The target was the sulfur carrier protein ThiS.

Target sequence: MESQPEHTVWVNGTATSSGPGMSVAELVREMSDRQTGIAVAVNQSVLTRDEWAATILTAGDRVEIVGAVQGG

Starting antibody Fv, with heavy and light chains each numbered sequentially: VH: QVQLVQSGAEVKKPGSSVKVSCKSSGGTLAKYVVSWVRQAPGQGLDWMGGILDLFEIEAYAQKFQGRVTISADIFSNTAYMELNSLTSEDTAVYFCARYSPLPGQQENIVWGQGTTVTVSS VL: QSALTQPPAVSGTPGQRVTISCSGSDSKFESLYVNWYQQFPGTAPKLLIYSHDKRPSVVPDRFSGSKSGTSASLAISGLQSEDEAEYYCAAWDKNTFTDVFGGGTQLTVL

Backbone model:
């Protein structure tokens, strides 16, 4: 009864589980084969790369990864 | 209010290059796409390419690949388009535009006034 | 890269509704984001519609857009003489950061 449920965030419109305290940087590493050639926004705010590690996802966040090309 | 002010008209000879500037005032170019679009006399709009410089992203239309270089200087808040190996078919008005890479936020697009480039011998 | 096809010209009379079509060449069009622009001679384009059917607040509500399958449409209701202009569709690919314009449609108001 005490385990916190994983947060649901929306990545390019698809429901995605995130652990407590997951950063945008961690999400990008899980969702993309590449760290270059992409841009990321959270709740319609475009983030610089320096902001990825500092930005912690919360339930209901809407993440857009723009420029994501299939990794291979 | 954001404005894009482009450099003045240019007259060029075939085989030369042109570099057009696009300076933003009242708002930053950082985090935005800056695209370049040209329009030959009596013709339609022709997208050349764009840059999202803060993220090291450039894209070019296949028609211009290899002849066009788009760049930006965030410190001067200015974008540039350089087109090489000019022919008379490059005579056109060249526009810059700044807009969000996010499709749902493109309502605030801003266009420059256009720069006429004439290529003649 | 999708080519976008527009009729070269349309016409209407004041008060009428006109539509301007924009057709993509294949199913890739379905993943693209359609914008519409109005352009008067000697001026930069002006955004009328973005993301297929969204209208900037400064644009009158008689302008509307739609997209279905490999086609998009701009509708202008209550046609006015000042609507006489060139109209362009454009398609934005957020995954490649590329854009493409249709050939343009000259609207004449008779």
């Amino acid at each position: 009864m005490e385990s916190q449920p994983e947060h649901t965030v929306w990545v390019n419109g698809t429901a995605t589980s995130s652990g407590p305290g997951m950063s945008v940087a961690e999400l990008v590493r899980e969702m993309s084969d590449r760290q270059t050639g992409i841009a990321v926004a959270v709740n319609q705010s475009v983030l610089t790369r320096d902001e990825w590690a500092a930005t912690i996802l919360t339930a209901g966040d809407r993440v857009e990864i723009v420029g994501a090309v299939q990794g291979g | 209010q954001v404005q894009l002010v482009q450099s003045g008209a240019e007259v060029k000879k075939p085989g030369s290059s042109v570099k057009v500037s696009c300076k933003s005032s009242g708002g930053t170019l950082a985090k935005y796409v800056v695209s370049w679009v040209r329009q030959a006399p009596g013709q339609g709009l022709d997208w050349m390419g764009g840059i999202l410089d803060l993220f090291e992203i450039e894209a070019y239309a296949q028609k211009f690949q290899g002849r066009v270089t788009i760049s930006a200087d965030i410190f001067s808040n200015t974008a540039y388009m350089e087109l090489n190996s000019l022919t008379s078919e490059d005579t056109a008005v060249y526009f810059c535009a700044r807009y969000s890479p996010l499709p749902g936020q493109q309502e605030n697009i801003v266009w420059g006034q256009g720069t006429t480039v004439t290529v003649s011998s | 890269q999708s080519a976008l096809t527009q009729p070269p010209a349309v016409s209407g009379t004041p008060g009428q509704r006109v539509t301007i079509s924009c057709s993509g060449s294949d199913s890739k069009f379905e993943s693209l984001y359609v914008n519409w622009y109005q352009q008067f001679p000697g001026t930069a384009p002006k955004l009328l519609i973005y993301s297929h059917d969204k209208r900037p607040s400064v644009v009158p509500d008689r302008f509307s857009g739609s997209k279905s399958g490999t086609s998009a449409s701009l509708a202008i209701s209550g046609l006015q003489s000042e609507d006489e202009a060139e109209y362009y569709c454009a398609a934005w690919d957020k995954n490649t950061f590329t854009d493409v314009f249709g050939g343009g449609t000259q609207l004449t108001v008779l």

All structures and binding effects below are computed estimates that would need experiments to confirm them.

## Variant 1

The edits were heavy Lys31→Arg (CDR-H1), Phe55→Met (CDR-H2) and Leu102→Tyr (CDR-H3). The starting design had no reliable pose, so the original contacts were unknown. Together the edits disfavored predicted binding. The variant also lacked a reliable pose, leaving the decline unexplained, and the start remained the working design.

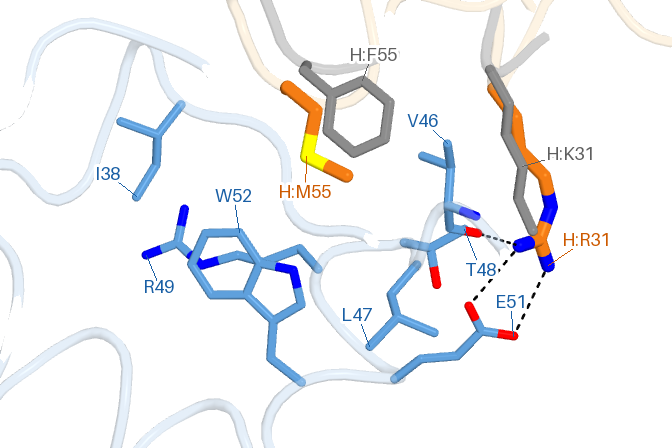
Heavy Phe55→Met and Lys31→Arg are shown with target Ile38 and Val46 to Arg49, with old side chains gray, new ones orange and target residues blue. Each close-up shows one of several predicted models, with close polar atoms joined by dashes; a bond that most other predictions lack is treated as absent in the text.

## Variant 2

Heavy Phe55→Trp and Glu58→Thr (CDR-H2) were combined with light Asn95→Met (CDR-L3), again with no known prior contacts. This set was a winner for predicted binding and became the working design.

A defined pose emerged. Heavy Trp55 packed against target Ile38, Ala39, Val46, Leu47 and Thr48 and hydrogen-bonded to the Leu47 backbone, while its own backbone bonded to Gly37 and Arg49. Light Met95 packed against target Ala68 and Val69 and paired with their backbones, whereas heavy Thr58 only grazed target Gly72. The large indole plausibly suited this mostly nonpolar patch, although no edit was isolated.

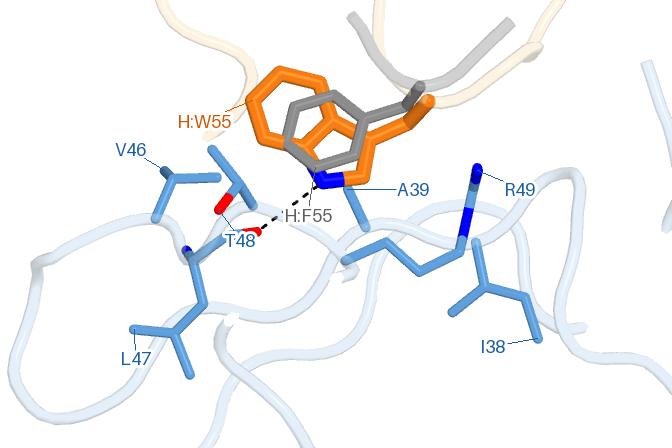
Heavy Phe55→Trp is shown with target Ile38, Ala39 and Val46 to Arg49.

## Variant 3

Heavy Trp55→Phe and light Met95→Asn reverted the residues on the target's Ile38/Leu47 patch and Ala68/Val69 loop, while heavy Ile109→Leu changed a CDR-H3 residue without stable contacts. So edited, the binder was predicted to bind much less readily. No reliable pose remained, possibly because two nonpolar contact surfaces shrank at once.

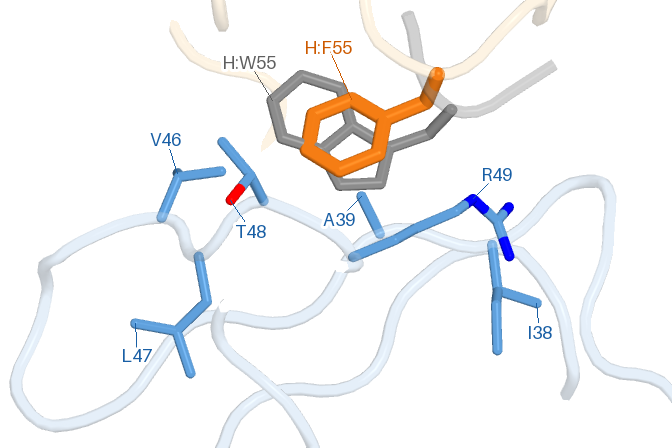
Heavy Trp55→Phe is shown with target Ile38, Ala39 and Val46 to Arg49.

## Variant 4

Heavy Trp55→His was joined by heavy Leu102→Glu and light Phe97→Arg (CDR-L3). Trp55 had covered the target's Ile38/Leu47 patch, Leu102 had packed against target Ala41, Gln44, Val46 and Glu64, and Phe97 against Val66. The model indicated that binding would be severely compromised, and it gave no dependable pose. Three hydrophobic contacts had become polar or charged, and heavy Glu102 may also have repelled target Glu64.

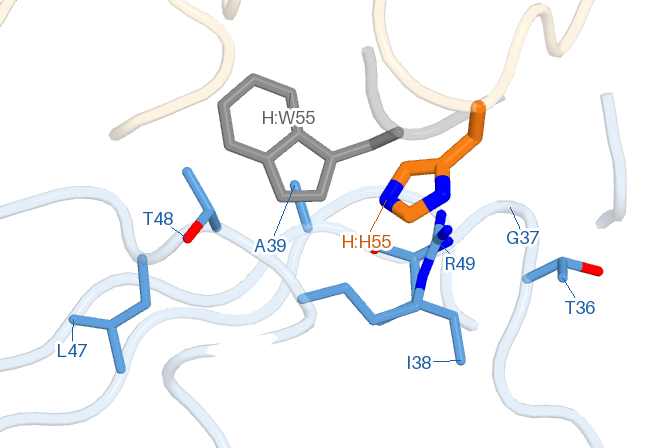
Heavy Trp55→His is overlaid on the earlier design's pose, with target Thr36 to Ala39 and Leu47 to Arg49.

## Variant 5

Light Thr96→Leu replaced a CDR-L3 residue that packed against target Val69. The Leu96 form performed better than the working design in the prediction and replaced it. The leucine made no consistent target contact, so the contacts did not explain the gain.

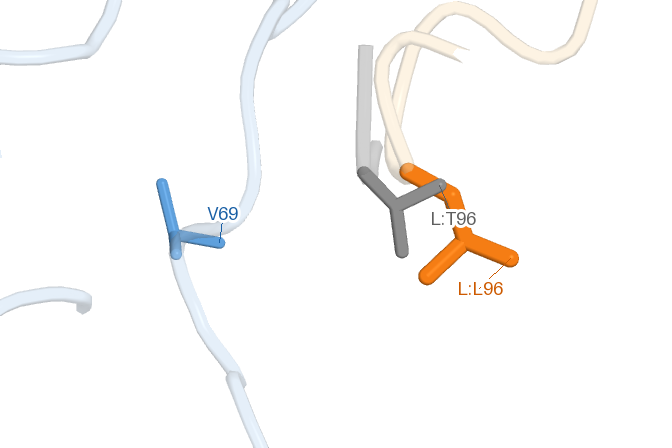
Light Thr96→Leu is shown with target Val69.

## Variant 6

Heavy Tyr99→Gly (CDR-H3) accompanied light Lys94→His and Asp99→Leu (CDR-L3). Only Lys94 had steadily engaged the target, packing against Glu64 and Val66, forming a salt bridge with Glu64 and pairing with the Gly67 backbone. The edits had a roughly neutral influence on predicted binding and were not kept.

Light His94 hydrogen-bonded to target Asn12 and Glu64 and retained the Val66 and Gly67 contacts. Heavy Pro103 gained packing with target Glu64, and light Met95 with Asn12. However, heavy Trp55 lost its contacts with target Thr48 and Arg49, and heavy Glu56 its salt bridge to Arg49. Gains and losses may have cancelled.

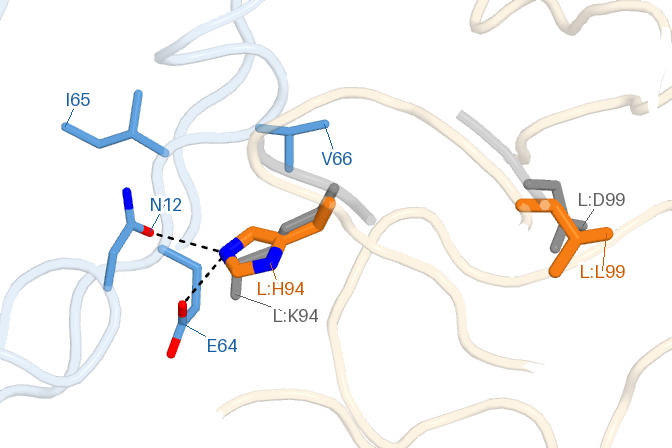
Light Lys94→His and Asp99→Leu are shown with target Asn12 and Glu64 to Val66.

## Variant 7

The edits were heavy Glu56→Ser and Ile57→Leu (CDR-H2) and light Met95→Ser. Glu56 had paired with target Arg49, Ile57 had packed against Gly37, Ile38 and Val66, and Met95 now lay against Ile65. The combination was a heavy loser for predicted binding. The pose became uncertain, perhaps because the small serines supplied neither the charge nor the packing they replaced.

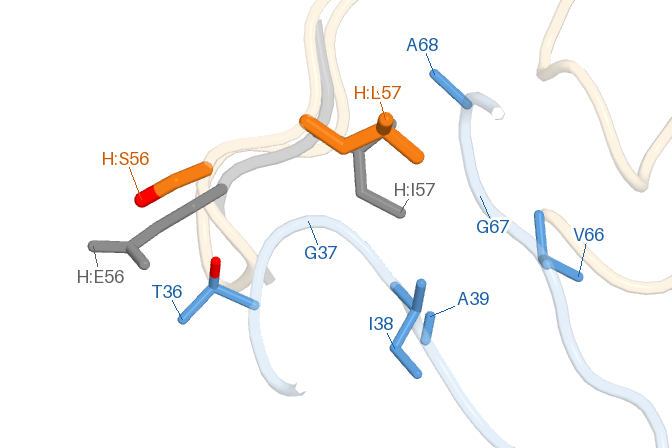
Heavy Ile57→Leu and Glu56→Ser are shown with target Thr36 to Ala39 and Val66 to Ala68.

## Variant 8

Heavy Glu56→Lys, Ile57→Val and Leu102→Phe altered the partners of target Arg49, the Ile38/Val66 surface and the Ala41/Val46 surface, respectively. With these edits, the binder was expected to bind far less readily. No pose could be assigned with confidence. Repulsion between heavy Lys56 and target Arg49 was one possible cause, as was a poorer fit of the two resized side chains.

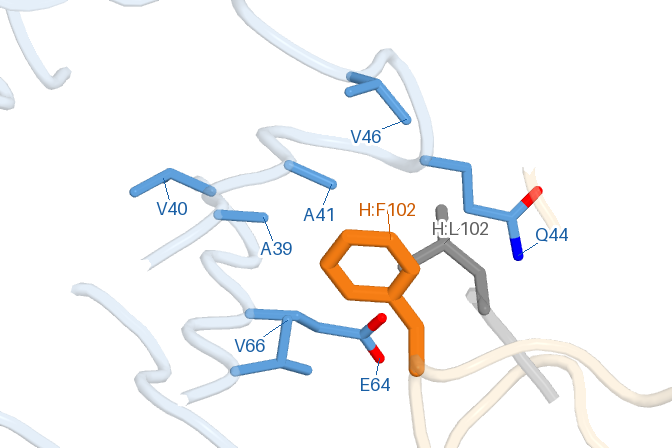
Heavy Leu102→Phe is shown with target Ala39 to Ala41, Gln44, Val46, Glu64 and Val66.

## Variant 9

Heavy Trp55→Phe and Glu56→Gly, at the target's Ile38/Leu47 patch and Arg49, were combined with heavy Gln105→Arg (CDR-H3). Gln105 had hydrogen-bonded to the side chain and backbone of target Gln44. By the computed estimate, these edits would greatly compromise binding.

Heavy Phe55 kept most of tryptophan's contacts but lost packing with target Ile38 and the bond to Leu47, as phenylalanine has no ring NH to donate. Heavy Gly56 lost the salt bridge, and Arg105 contacted target Gln44 without bonding to its backbone. These losses apparently outweighed new contacts between heavy Lys31 and target Val46.

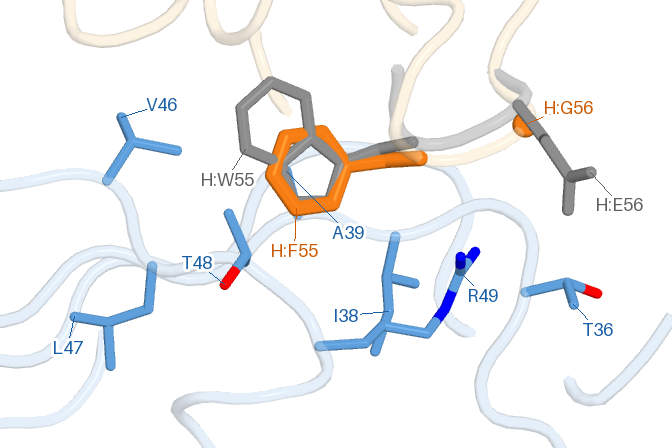
Heavy Trp55→Phe and Glu56→Gly are shown with target Ile38, Ala39 and Val46 to Arg49.

## Variant 10

Heavy Leu52→Val (CDR-H2) and Leu102→Arg were made with light Phe97→Ser. Leu52 had only brushed target Ala39, while Leu102 had covered the Ala41/Val46 surface and Phe97 had packed against Val66. This form performed far worse than the working design in the prediction. It had no reliable pose, consistent with the loss of hydrophobic cover over the target's strands.

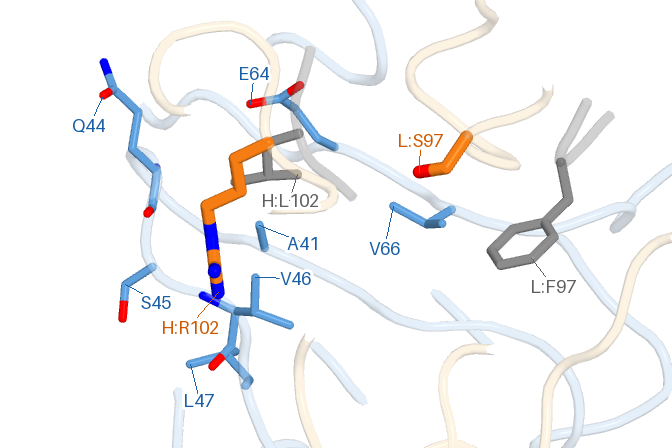
Heavy Leu102→Arg and light Phe97→Ser are overlaid on the earlier design's pose, with target Ala41, Gln44, Val46, Glu64 and Val66.

## Variant 11

Light Lys94→His was made alone, replacing the lysine that contacted target Glu64, Val66 and Gly67. The edit strongly disfavored predicted binding and left no dependable pose. Losing the salt bridge to Glu64 may have contributed, but variant 6 had tolerated the same histidine, so its effect appeared to depend on the accompanying edits.

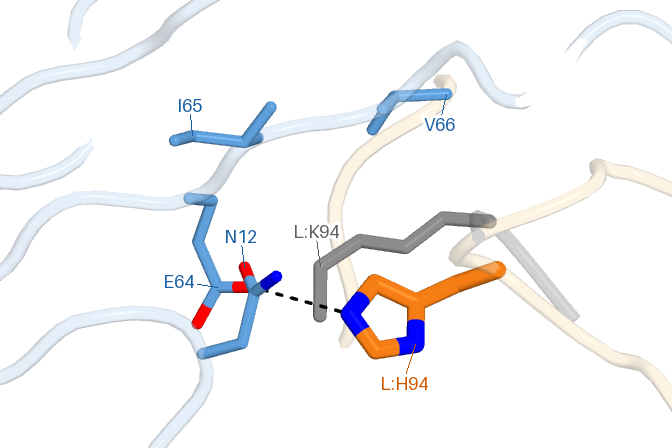
Light Lys94→His is shown with target Asn12 and Glu64 to Val66.

## Variant 12

The edits were heavy Leu54→Asn (CDR-H2), heavy Pro101→Tyr (CDR-H3) and light Lys94→Val. Leu54 had skimmed target Thr48 and Arg49, Pro101 had packed against Val66, and Lys94 had paired with Glu64. The set lost by a wide margin in predicted binding, and its pose was unresolved. Valine could offer target Glu64 no polar partner, and replacing proline may have reshaped CDR-H3.

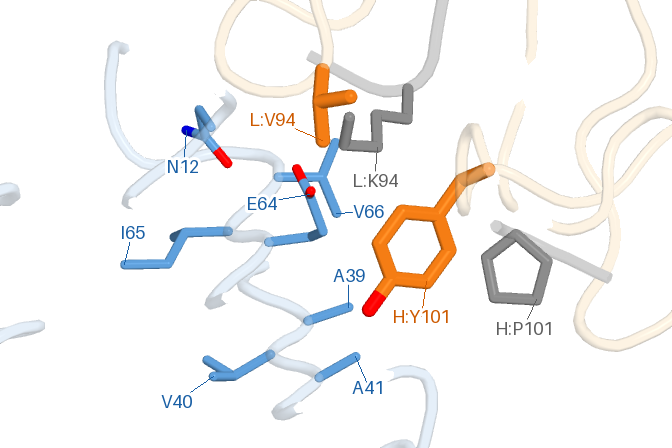
Light Lys94→Val and heavy Pro101→Tyr are shown with target Asn12, Ala39 to Ala41 and Glu64 to Val66.

## Variant 13

Heavy Trp55→Phe, heavy Glu56→Asp and light Met95→Asn changed residues contacting the target's Ile38/Leu47 patch, Arg49 and Ile65, respectively. The resulting binder was modelled as binding much less readily, without a reliable pose. It shared two reversions with variant 3, so the shorter reach of aspartate could not be singled out as the cause.

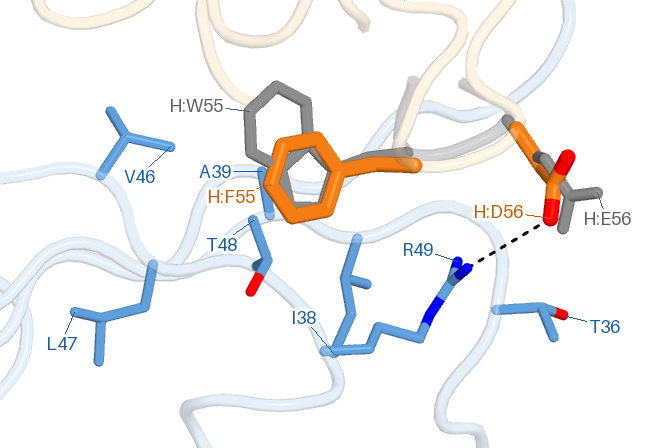
Heavy Trp55→Phe and Glu56→Asp are shown with target Ile38, Ala39 and Val46 to Arg49.

## Variant 14

Heavy Glu56→Gly alone replaced the salt-bridge partner of target Arg49. The prediction was that binding would be compromised. Gly56 made only glancing contact with target Gly37 and Arg49, and a new bond from the heavy Leu54 backbone to Arg49 apparently did not compensate. The lost charge pair or greater loop flexibility could explain the decline.

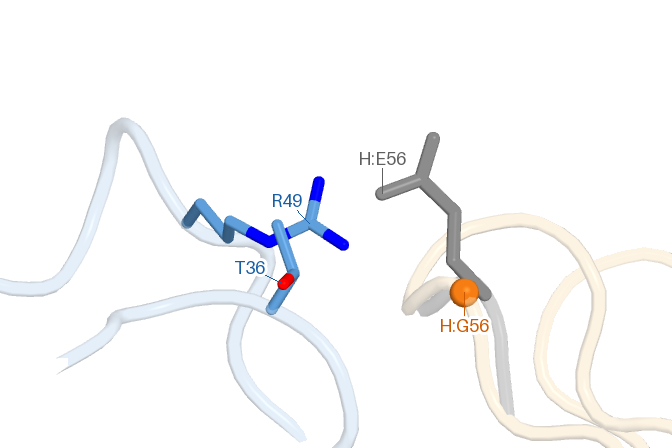
Heavy Glu56→Gly is shown with target Thr36 and Arg49.

## Variant 15

Heavy Gly104→Leu (CDR-H3) was combined with light Lys94→His and Asp99→Leu. Gly104 and Asp99 had no stable target contacts, while Lys94 contacted target Glu64, Val66 and Gly67. This form outperformed the working design in predicted binding, and all three edits were carried forward.

Heavy Leu104 packed against target Gln44. Light His94 hydrogen-bonded to target Asn12 and Glu64 while keeping the Val66 and Gly67 contacts, and light Met95 gained packing with Asn12. Light Leu99 made no steady contact, but it was present in both variants that tolerated His94 and may have supported the loop indirectly.

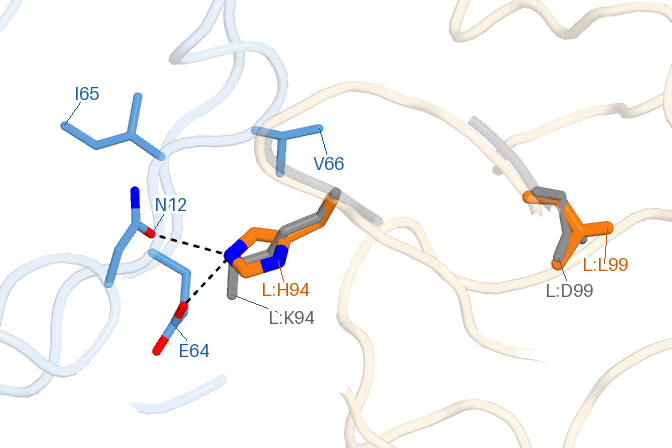
Light Lys94→His and Asp99→Leu are shown with target Asn12 and Glu64 to Val66.

## Variant 16

The edits were heavy Ile57→Thr, Leu102→Trp and Gln105→Glu. Ile57 had packed against target Gly37, Ile38 and Val66, Leu102 against Ala41, Gln44 and Val46, and Gln105 had bonded to the Gln44 backbone. Together they strongly disfavored predicted binding, and the pose became uncertain. Threonine was less hydrophobic, tryptophan may have been too bulky, and glutamate lacked an amide to donate a hydrogen bond.

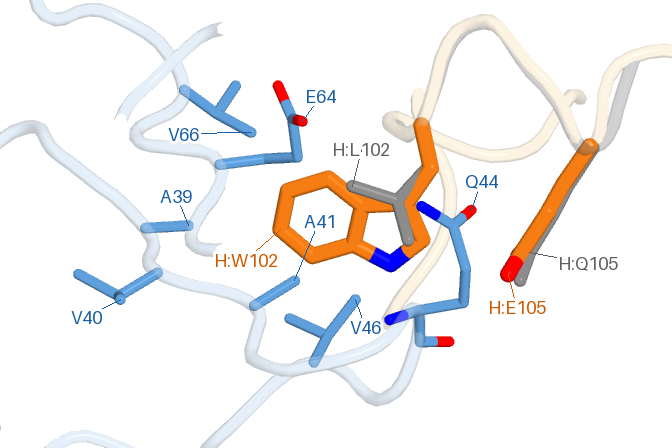
Heavy Leu102→Trp and Gln105→Glu are overlaid on the earlier design's pose, with target Ala41, Gln44, Val46, Glu64 and Val66.

## Variant 17

Heavy Glu56→Gln and Ile57→Leu were made with light Met95→Arg. Glu56 now only grazed target Thr36, Gly37 and Arg49, and Ile57 packed against Gly37, Ile38 and Val66. Met95 packed against target Asn12 and Val69 and paired with the Ala68 and Val69 backbones. The set was a loser for predicted binding and was not kept.

Heavy Gln56 packed against target Thr36, and heavy Leu57 kept isoleucine's partners. Light Arg95 added a backbone bond to target Gly67 but lost packing with Val69, which may have mattered, although the contacts did not clearly explain the decline.

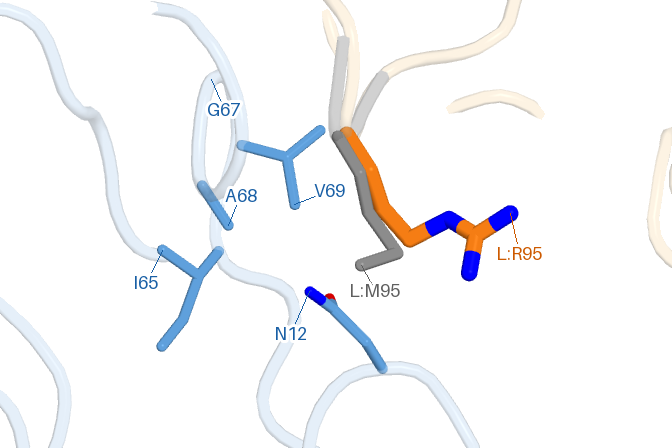
Light Met95→Arg is shown with target Asn12, Ile65 and Gly67 to Val69.

## Final design

Variant 15 was the best overall, with predicted binding far better than the start and a moderately confident interface. It carried heavy Phe55→Trp, Glu58→Thr and Gly104→Leu, and light Lys94→His, Asn95→Met, Thr96→Leu and Asp99→Leu.

Final sequence: VH: QVQLVQSGAEVKKPGSSVKVSCKSSGGTLAKYVVSWVRQAPGQGLDWMGGILDLWEITAYAQKFQGRVTISADIFSNTAYMELNSLTSEDTAVYFCARYSPLPLQQENIVWGQGTTVTVSS VL: QSALTQPPAVSGTPGQRVTISCSGSDSKFESLYVNWYQQFPGTAPKLLIYSHDKRPSVVPDRFSGSKSGTSASLAISGLQSEDEAEYYCAAWDHMLFTLVFGGGTQLTVL

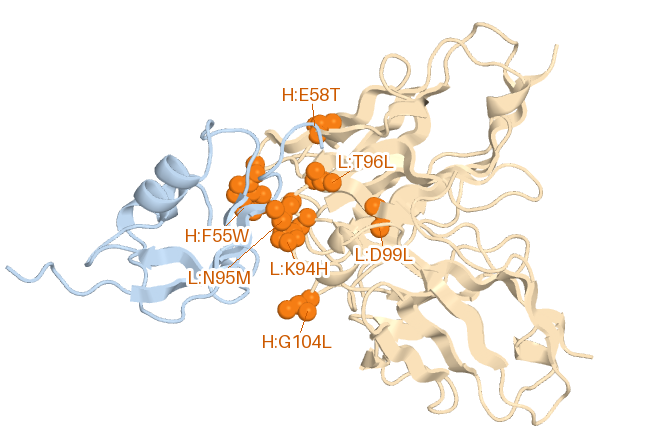
The final complex is shown with the target pale blue, the binder pale orange and side chains that differ from the start as orange spheres.

The predictions favored hydrophobic cover of the target's strands and adjoining loops, supported by backbone hydrogen bonds. In CDR-H2, they favored Trp55 on target Ile38, Ala39 and Val46 to Thr48, with its ring NH available to the Leu47 backbone, and Ile57 against Ile38 and Val66. Glutamate outperformed glycine at heavy 56, although the final pose lacked its salt bridge. In CDR-H3, they favored Pro101 on target Val66, a medium-sized aliphatic Leu102 on Ala41 and Val46, and Leu104 and the amide of Gln105 at Gln44.

In CDR-L3, the predictions favored a polar partner for target Glu64 at position 94, either lysine or, alongside light Leu99, histidine. They also favored nonpolar Met95 and Leu96, both on target Val69 in the final pose, and Phe97 on Val66, with backbone pairing along target Gly67 to Val69.

The changes to avoid were smaller side chains at heavy 55, charged or aromatic ones at heavy 102, polar ones at light 95 and 97, and light His94 on its own. Apart from the last, these were tested only in combination with other edits, so their individual predicted costs remained uncertain.